The target is N-acetylmuramoyl-L-alanine amidase from Paracoccaceae, possibly a single domain of it.

Target sequence: MIAFPSPNFSDRRGGALPSLIVIHYTAMASSAEARARLCAPEHEVSAHWLVSEAGQAEALVPEALRAWHAGAGAWAGITDVNSHSIGIELANTGSQPFPEPQMAALEDLLRGIMARWQIAPQGVIGHSDMAPLR

Starting nanobody, numbered sequentially along the chain: QVQLQESGGGLVQAGGSLRLSCAASGSTSTIYIMDWDRQAPGKQRELVATINLDGVAHYADSVKGRFTISRDNAKNTVYLQMNSLKPEDTAVYYCNAVTVDEGQYATKYWGQGTQVTVSS

All structures and changes in binding described here are computed predictions, unconfirmed by measurement.

## Candidate 1

True or false: I33M+V56M would outperform the starting design in predicted binding? False, it would underperform by a wide margin. The binder's I33, in CDR1, rests against target F9, S10 and D11, while V56, in CDR2, only grazes target P7 and W68. Methionine is longer and more flexible than either branched residue, but this candidate has no reliable modelled pose, so the cause is unclear. Neither mutation is kept.

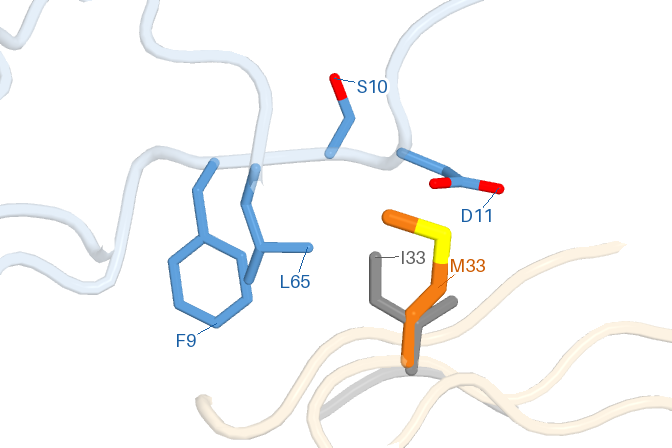
I33M, overlaid on the earlier pose, near target F9, S10, D11 and L65, with the old side chain gray, the new one orange and target residues blue. In every panel, a dashed line is a polar contact in that particular model; the text goes by what most predictions agree on, which may be fewer bonds.

## Candidate 2

Is the interaction with the target likely to be reinforced by V56W alone? Yes, it is predicted to be greatly reinforced. Where valine hardly reaches the target, tryptophan lies against its S10 and W68, and the broad ring probably buries surface that valine leaves open. Elsewhere, binder H58 loses contact with W68, and binder Q104 gains a hydrogen bond to the backbone of target E63. This becomes the best design so far.

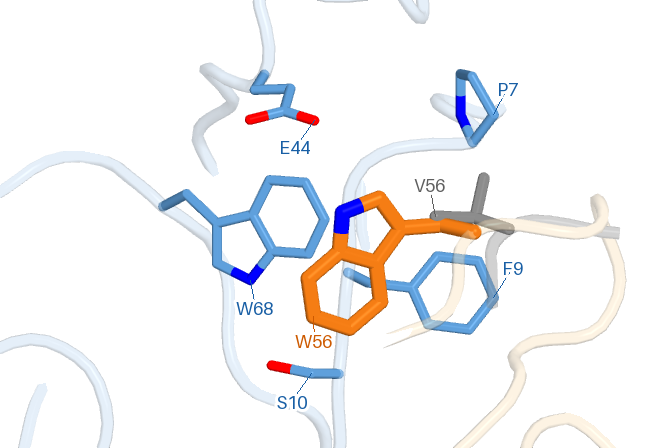
V56W with target P7, F9, S10 and W68.

## Candidate 3

Does A106S improve predicted binding? No, it makes it much worse. The binder's A106, in CDR3, only brushes target A64, and serine adds just a hydroxyl. No dependable pose emerges, and the old contact does not explain so large a drop. Alanine stays.

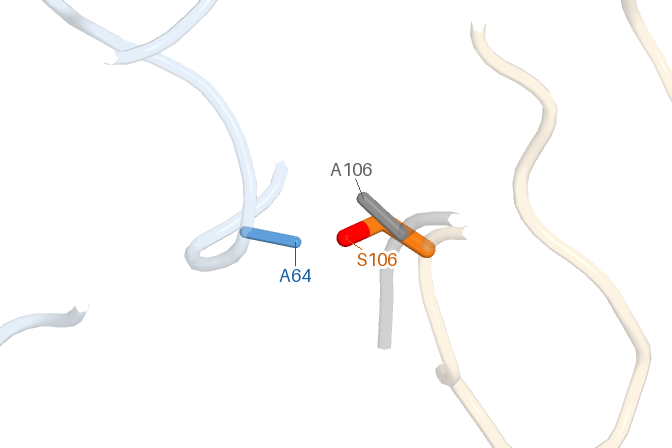
A106S, overlaid on the earlier pose, beside target A64.

## Candidate 4

True or false: Q104F+K108R would bind better than the best design so far? True, it is predicted to do far better. In CDR3, glutamine 104 gives up its contact with target E63, and phenylalanine settles among target M1, A3, P5, A59, L60, V61 and P62, a nonpolar patch well suited to a hydrophobic ring. Arginine 108 preserves lysine's salt bridge to target D11. Binder I33 also takes over from V100 against target L65. The new packing is the likelier source of the gain, though neither mutation is tried alone. Both are carried forward.

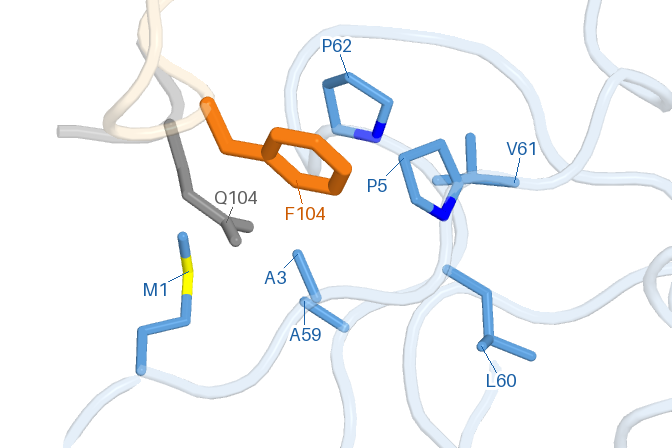
Q104F, with the old binder overlaid on the new pose, among target M1, A3, P5, A59, L60, V61 and P62.

## Candidate 5

Is Y32W+W56V likely to reinforce the interaction? No, it is predicted to undermine it severely. At binder position 32, in CDR1, tryptophan meets the same target residues as tyrosine: F9, P62 and L65. Valine 56, however, loses target S10 and W68 and finds no lasting replacement. This undoes the gain of candidate 2 and probably accounts for the drop. Neither mutation is kept.

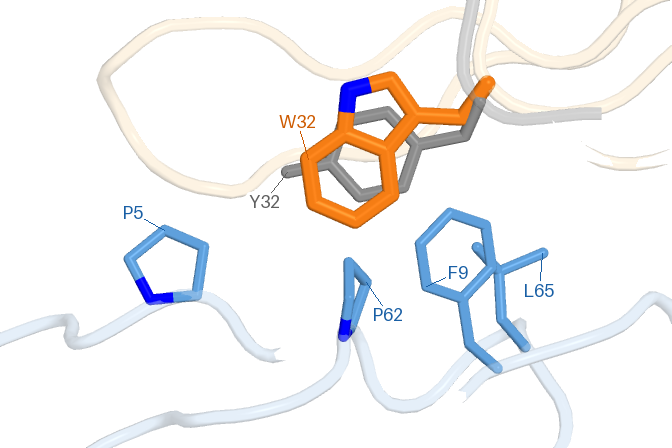
Y32W with target P5, F9, P62 and L65.

## Candidate 6

Does D35E+R108T improve predicted binding? No, it makes it worse. The binder's D35, in CDR1, sits near target D11, another negative charge, and the longer glutamate brings that same charge into contact with it. Threonine 108, short and neutral, loses arginine's salt bridge to D11. Either change could be costly, and both are dropped.

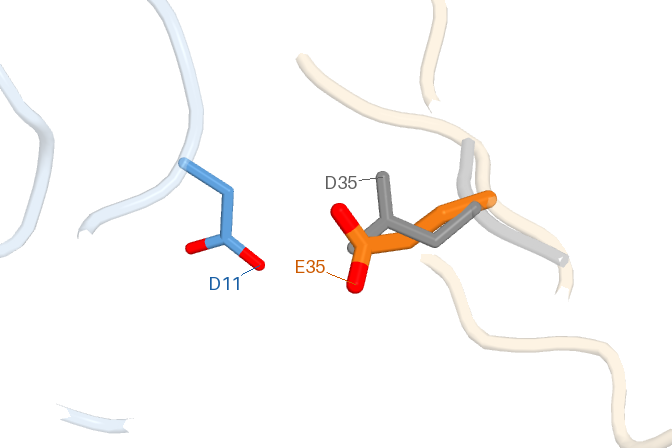
D35E beside target D11.

## Candidate 7

True or false: G103L+F104M would outperform the best design so far? False, it is predicted to underperform. In CDR3, G103 only skims target M1, whereas L103 forms a backbone hydrogen bond with target E63. Methionine 104 leaves the nonpolar patch for target E63 and R116, with a backbone hydrogen bond to target A64. The new bonds apparently do not repay the lost ring packing, so neither mutation is kept.

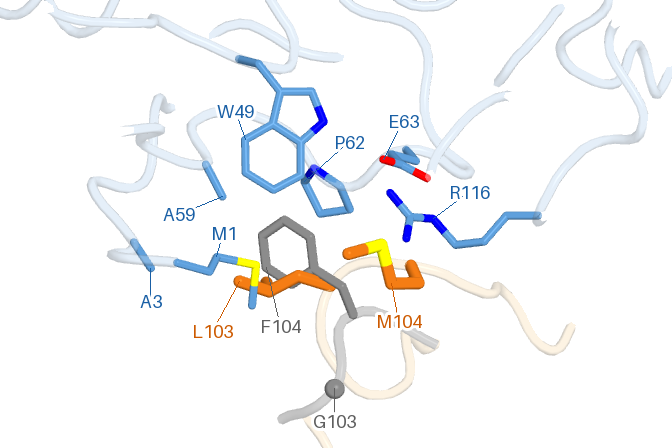
G103L+F104M, with the old binder overlaid on the new pose, near target M1, A3, P62, E63 and R116.

## Candidate 8

Is the interaction likely to be reinforced by Y32W+D54Y? Yes, the prediction is that it is reinforced. Tryptophan 32 retains tyrosine's contacts with target F9, P62 and L65 and adds P5. In CDR2, aspartate 54 touches only target P7, while tyrosine covers both P7 and F9. Aromatic faces suit proline and phenylalanine rings, so either mutation may contribute. The pair joins the best design so far.

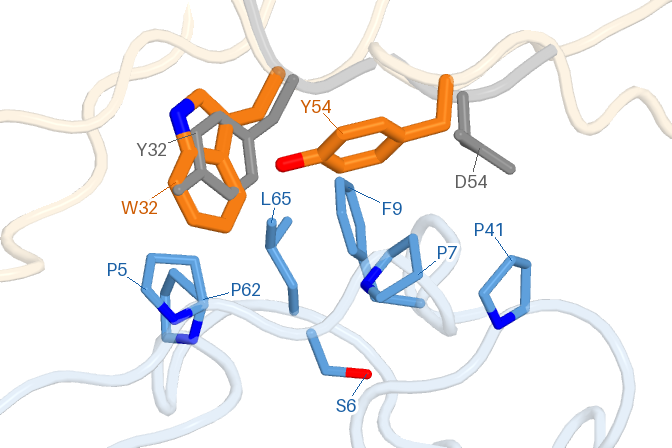
Y32W+D54Y with target P5, P7, F9, P62 and L65.

## Candidate 9

Does W56V+F104Q improve predicted binding? No, it makes it much worse. Both binder positions return to their starting residues, and the pose shifts. Valine 56 touches target P7 instead of S10 and W68, and glutamine 104 trades the nonpolar patch for target E63 and R116. Binder V100 slides from target P62 to L65. Losing two well-packed rings plausibly explains the result, and both rings stay.

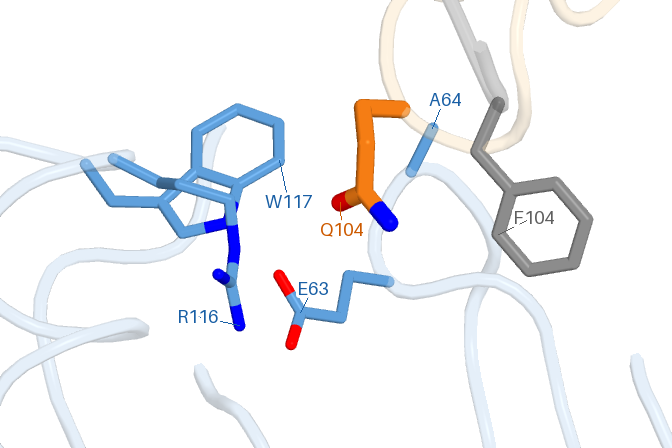
F104Q, with the old binder overlaid on the new pose, near target E63, A64, R116 and W117.

## Candidate 10

True or false: T50I would beat the best design so far in predicted binding? False, it would fall far short. Threonine and isoleucine at this CDR2 position both make only glancing contact with target D11, so the contacts offer no explanation. Replacing a hydroxyl with nonpolar bulk near a charge may be unfavorable, but that is conjecture. Threonine stays.

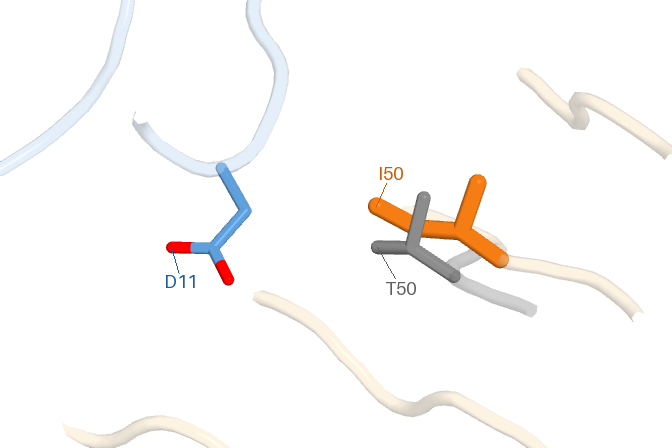
T50I beside target D11.

## Candidate 11

Is N52L+W56L likely to reinforce the interaction? No, it is expected to undermine it badly. The binder's N52, in CDR2, hydrogen-bonds to the backbone of target P7 and F9. Leucine still touches F9, but its side chain cannot make such bonds. Leucine 56 loses target S10 and scarcely reaches W68. The pose shifts too, taking binder I33 off target F9 and L65, and binder F104 off target M1. The separate costs are unknown, and neither mutation is kept.

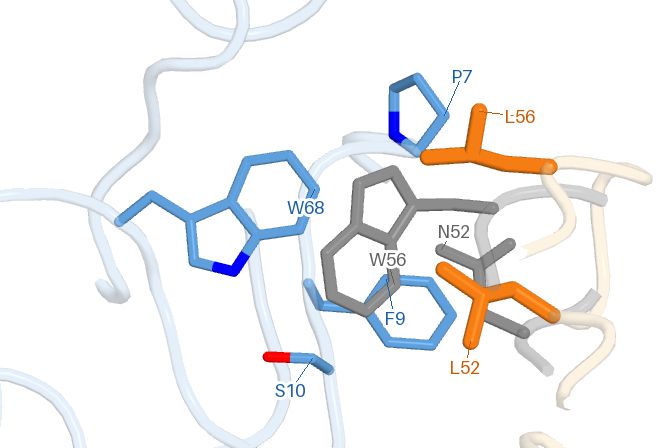
N52L+W56L with target P7, F9, S10 and W68.

## Candidate 12

Does V100Y+F104Y improve predicted binding? No, it makes it far worse. In CDR3, tyrosine 100 keeps valine's contact with target P62 and adds A64. Tyrosine 104, though, leaves the nonpolar patch and only brushes target A64, R116 and W117, while binder Y105 comes to rest on that W117. The patch may not accept a hydroxyl, or the bulkier residue 100 may redirect the loop. Both mutations are dropped.

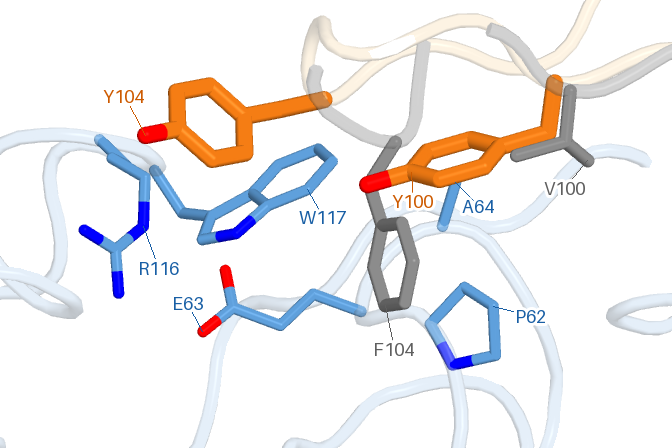
V100Y+F104Y, with the old binder overlaid on the new pose, near target P62, E63, A64, R116 and W117.

## Candidate 13

True or false: G103S would outperform the best design so far? False, the two are predicted to roughly tie. Like glycine, serine at this CDR3 position just grazes target M1. There seems to be room for a small side chain but little for it to gain, so glycine stays.

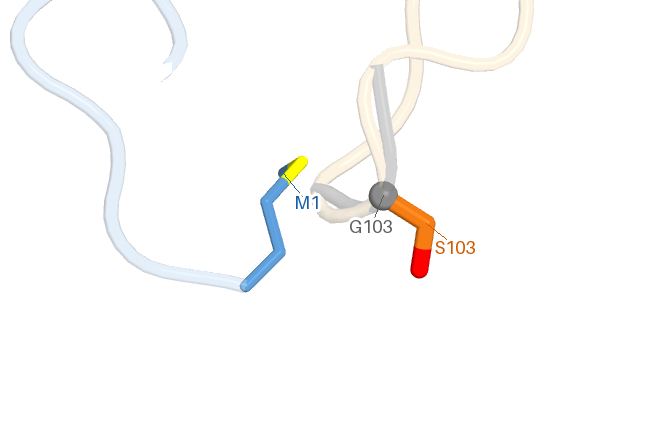
G103S beside target M1.

## Candidate 14

Is the interaction likely to be reinforced by Y54W+F104N? No, it is predicted to be heavily undermined. Tryptophan 54 covers target P7 and F9 as tyrosine does. Asparagine 104, smaller and polar, retains only target P62 from phenylalanine's patch. That loss is the likelier cause, although Y54W is not tried alone. Neither is kept.

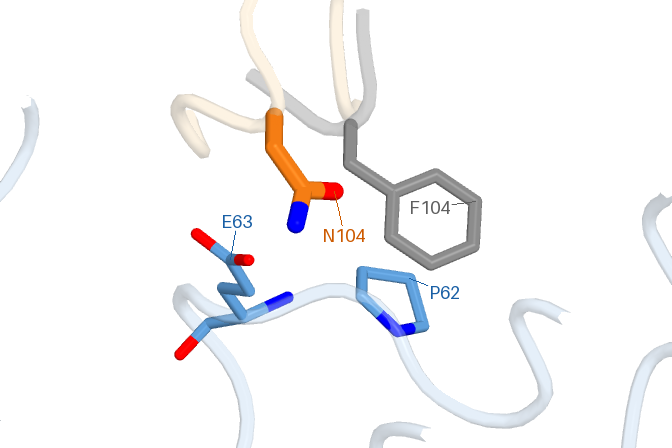
F104N, with the old binder overlaid on the new pose, near target P62 and E63.

## Candidate 15

Does D35Y+Y54S improve predicted binding? No, it makes it much worse. The binder adopts a different pose, in which tyrosine 35 hydrogen-bonds to the backbone of target P7 and leans on F9, while serine 54 leaves those residues for target F4. The like-charge pairing with target D11 is gone, but any relief appears outweighed by the rearrangement. Both mutations are dropped.

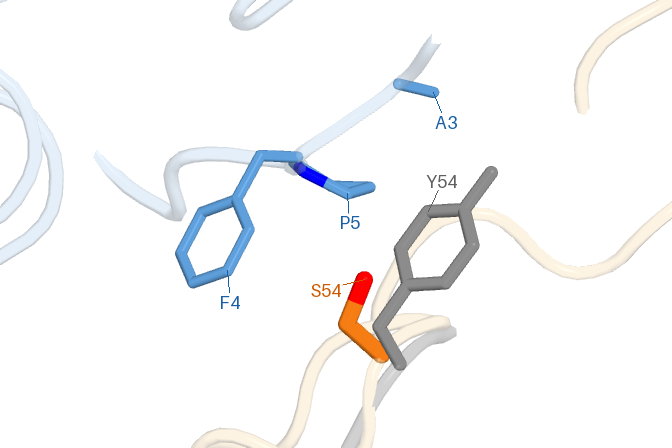
Y54S, with the old binder overlaid on the new pose, near target A3, F4 and P5.

## Candidate 16

True or false: Y54L would bind better than the best design so far? False, it is predicted to do far worse. Leucine keeps tyrosine's contact with target P7 but loses F9. As a lone mutation, it suggests that being hydrophobic is not enough at binder position 54, and that the ring's reach and flat face matter. Tyrosine stays.

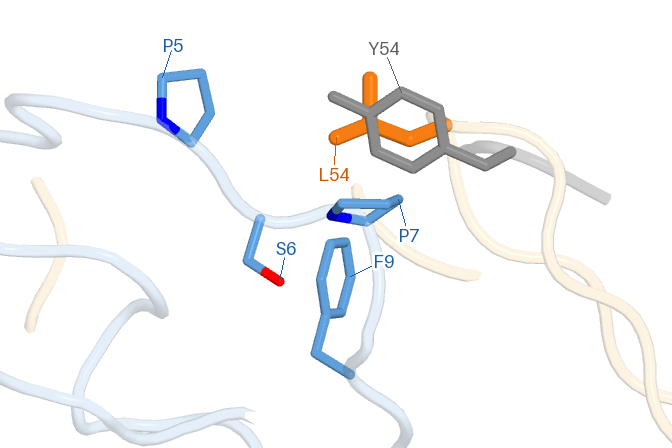
Y54L with target P5, S6, P7 and F9.

## Candidate 17

Is L53I+Y54D likely to reinforce the interaction? No, it is expected to undermine it greatly. In CDR2, isoleucine 53 sits more firmly against target F9 than leucine does, but aspartate 54 loses F9 and keeps only target P7. Binder F104 also slips off target M1. The resemblance to candidate 16 points to the missing ring at 54. Neither mutation is kept.

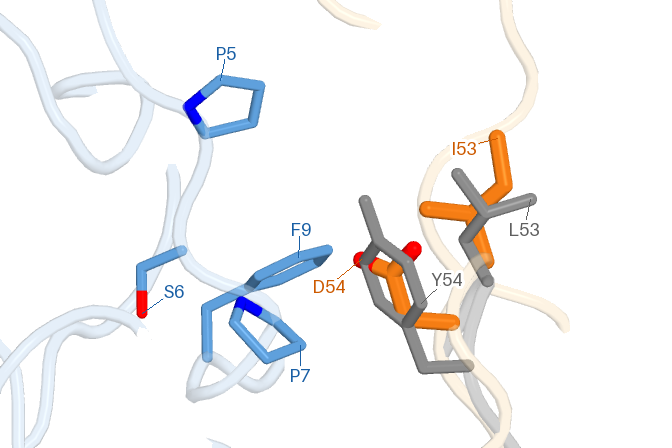
L53I+Y54D with target P5, S6, P7 and F9.

## Candidate 18

Does D35E+L53I improve predicted binding? No, it makes it worse. Glutamate 35 leaves a negative charge near target D11, and isoleucine 53, like leucine, only skims target F9. The visible change lies in CDR3, where binder F104 loses target M1, A3 and P5 and picks up E63, while binder V100 gains target A64 and L65. The local contacts do not explain that movement. Both mutations are dropped.

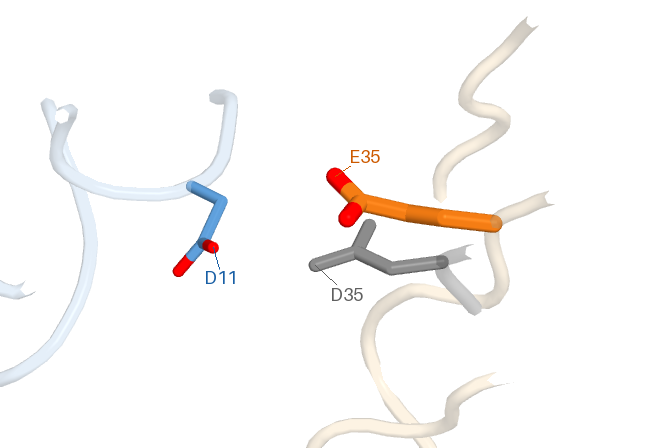
D35E beside target D11.

## What the predictions favor

The best design overall is candidate 8, which carries Y32W+D54Y+V56W+Q104F+K108R. Its modelled interface is confident, and it is predicted to bind far better than the starting nanobody.

Final sequence: QVQLQESGGGLVQAGGSLRLSCAASGSTSTIWIMDWDRQAPGKQRELVATINLYGWAHYADSVKGRFTISRDNAKNTVYLQMNSLKPEDTAVYYCNAVTVDEGFYATRYWGQGTQVTVSS

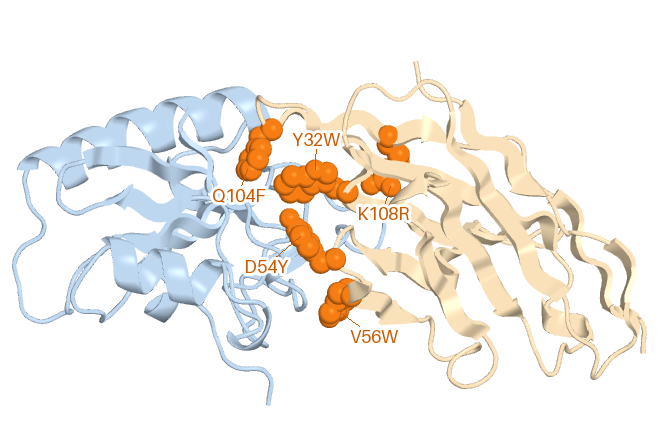
The final complex, with the target pale blue, the binder pale orange and the side chains that differ from the start as orange spheres.

The predictions favor aromatic rings spread over the target's exposed loops. Single mutations support tryptophan at binder position 56, against target S10 and W68, and tyrosine at 54, across target P7 and F9. Phenylalanine at 104 fills the nonpolar patch formed by target M1, A3, P5 and A59 through P62. Every candidate replacing it fares worse, though each carries a second mutation. Binder W32 and I33 cover target F9 and L65, with tryptophan's advantage over tyrosine unresolved.

The favored design also keeps two polar anchors: asparagine at binder position 52 for the backbone of target P7 and F9, and a long, positive side chain at 108 for target D11.

The predictions argue against smaller, nonaromatic residues at binder positions 54 and 56, polar or flexible ones at 104, and glutamate at 35, although the last two rest on paired mutations. Light contact is no guarantee of freedom either: binder position 103 tolerates serine, but T50I and A106S each bring a large predicted loss.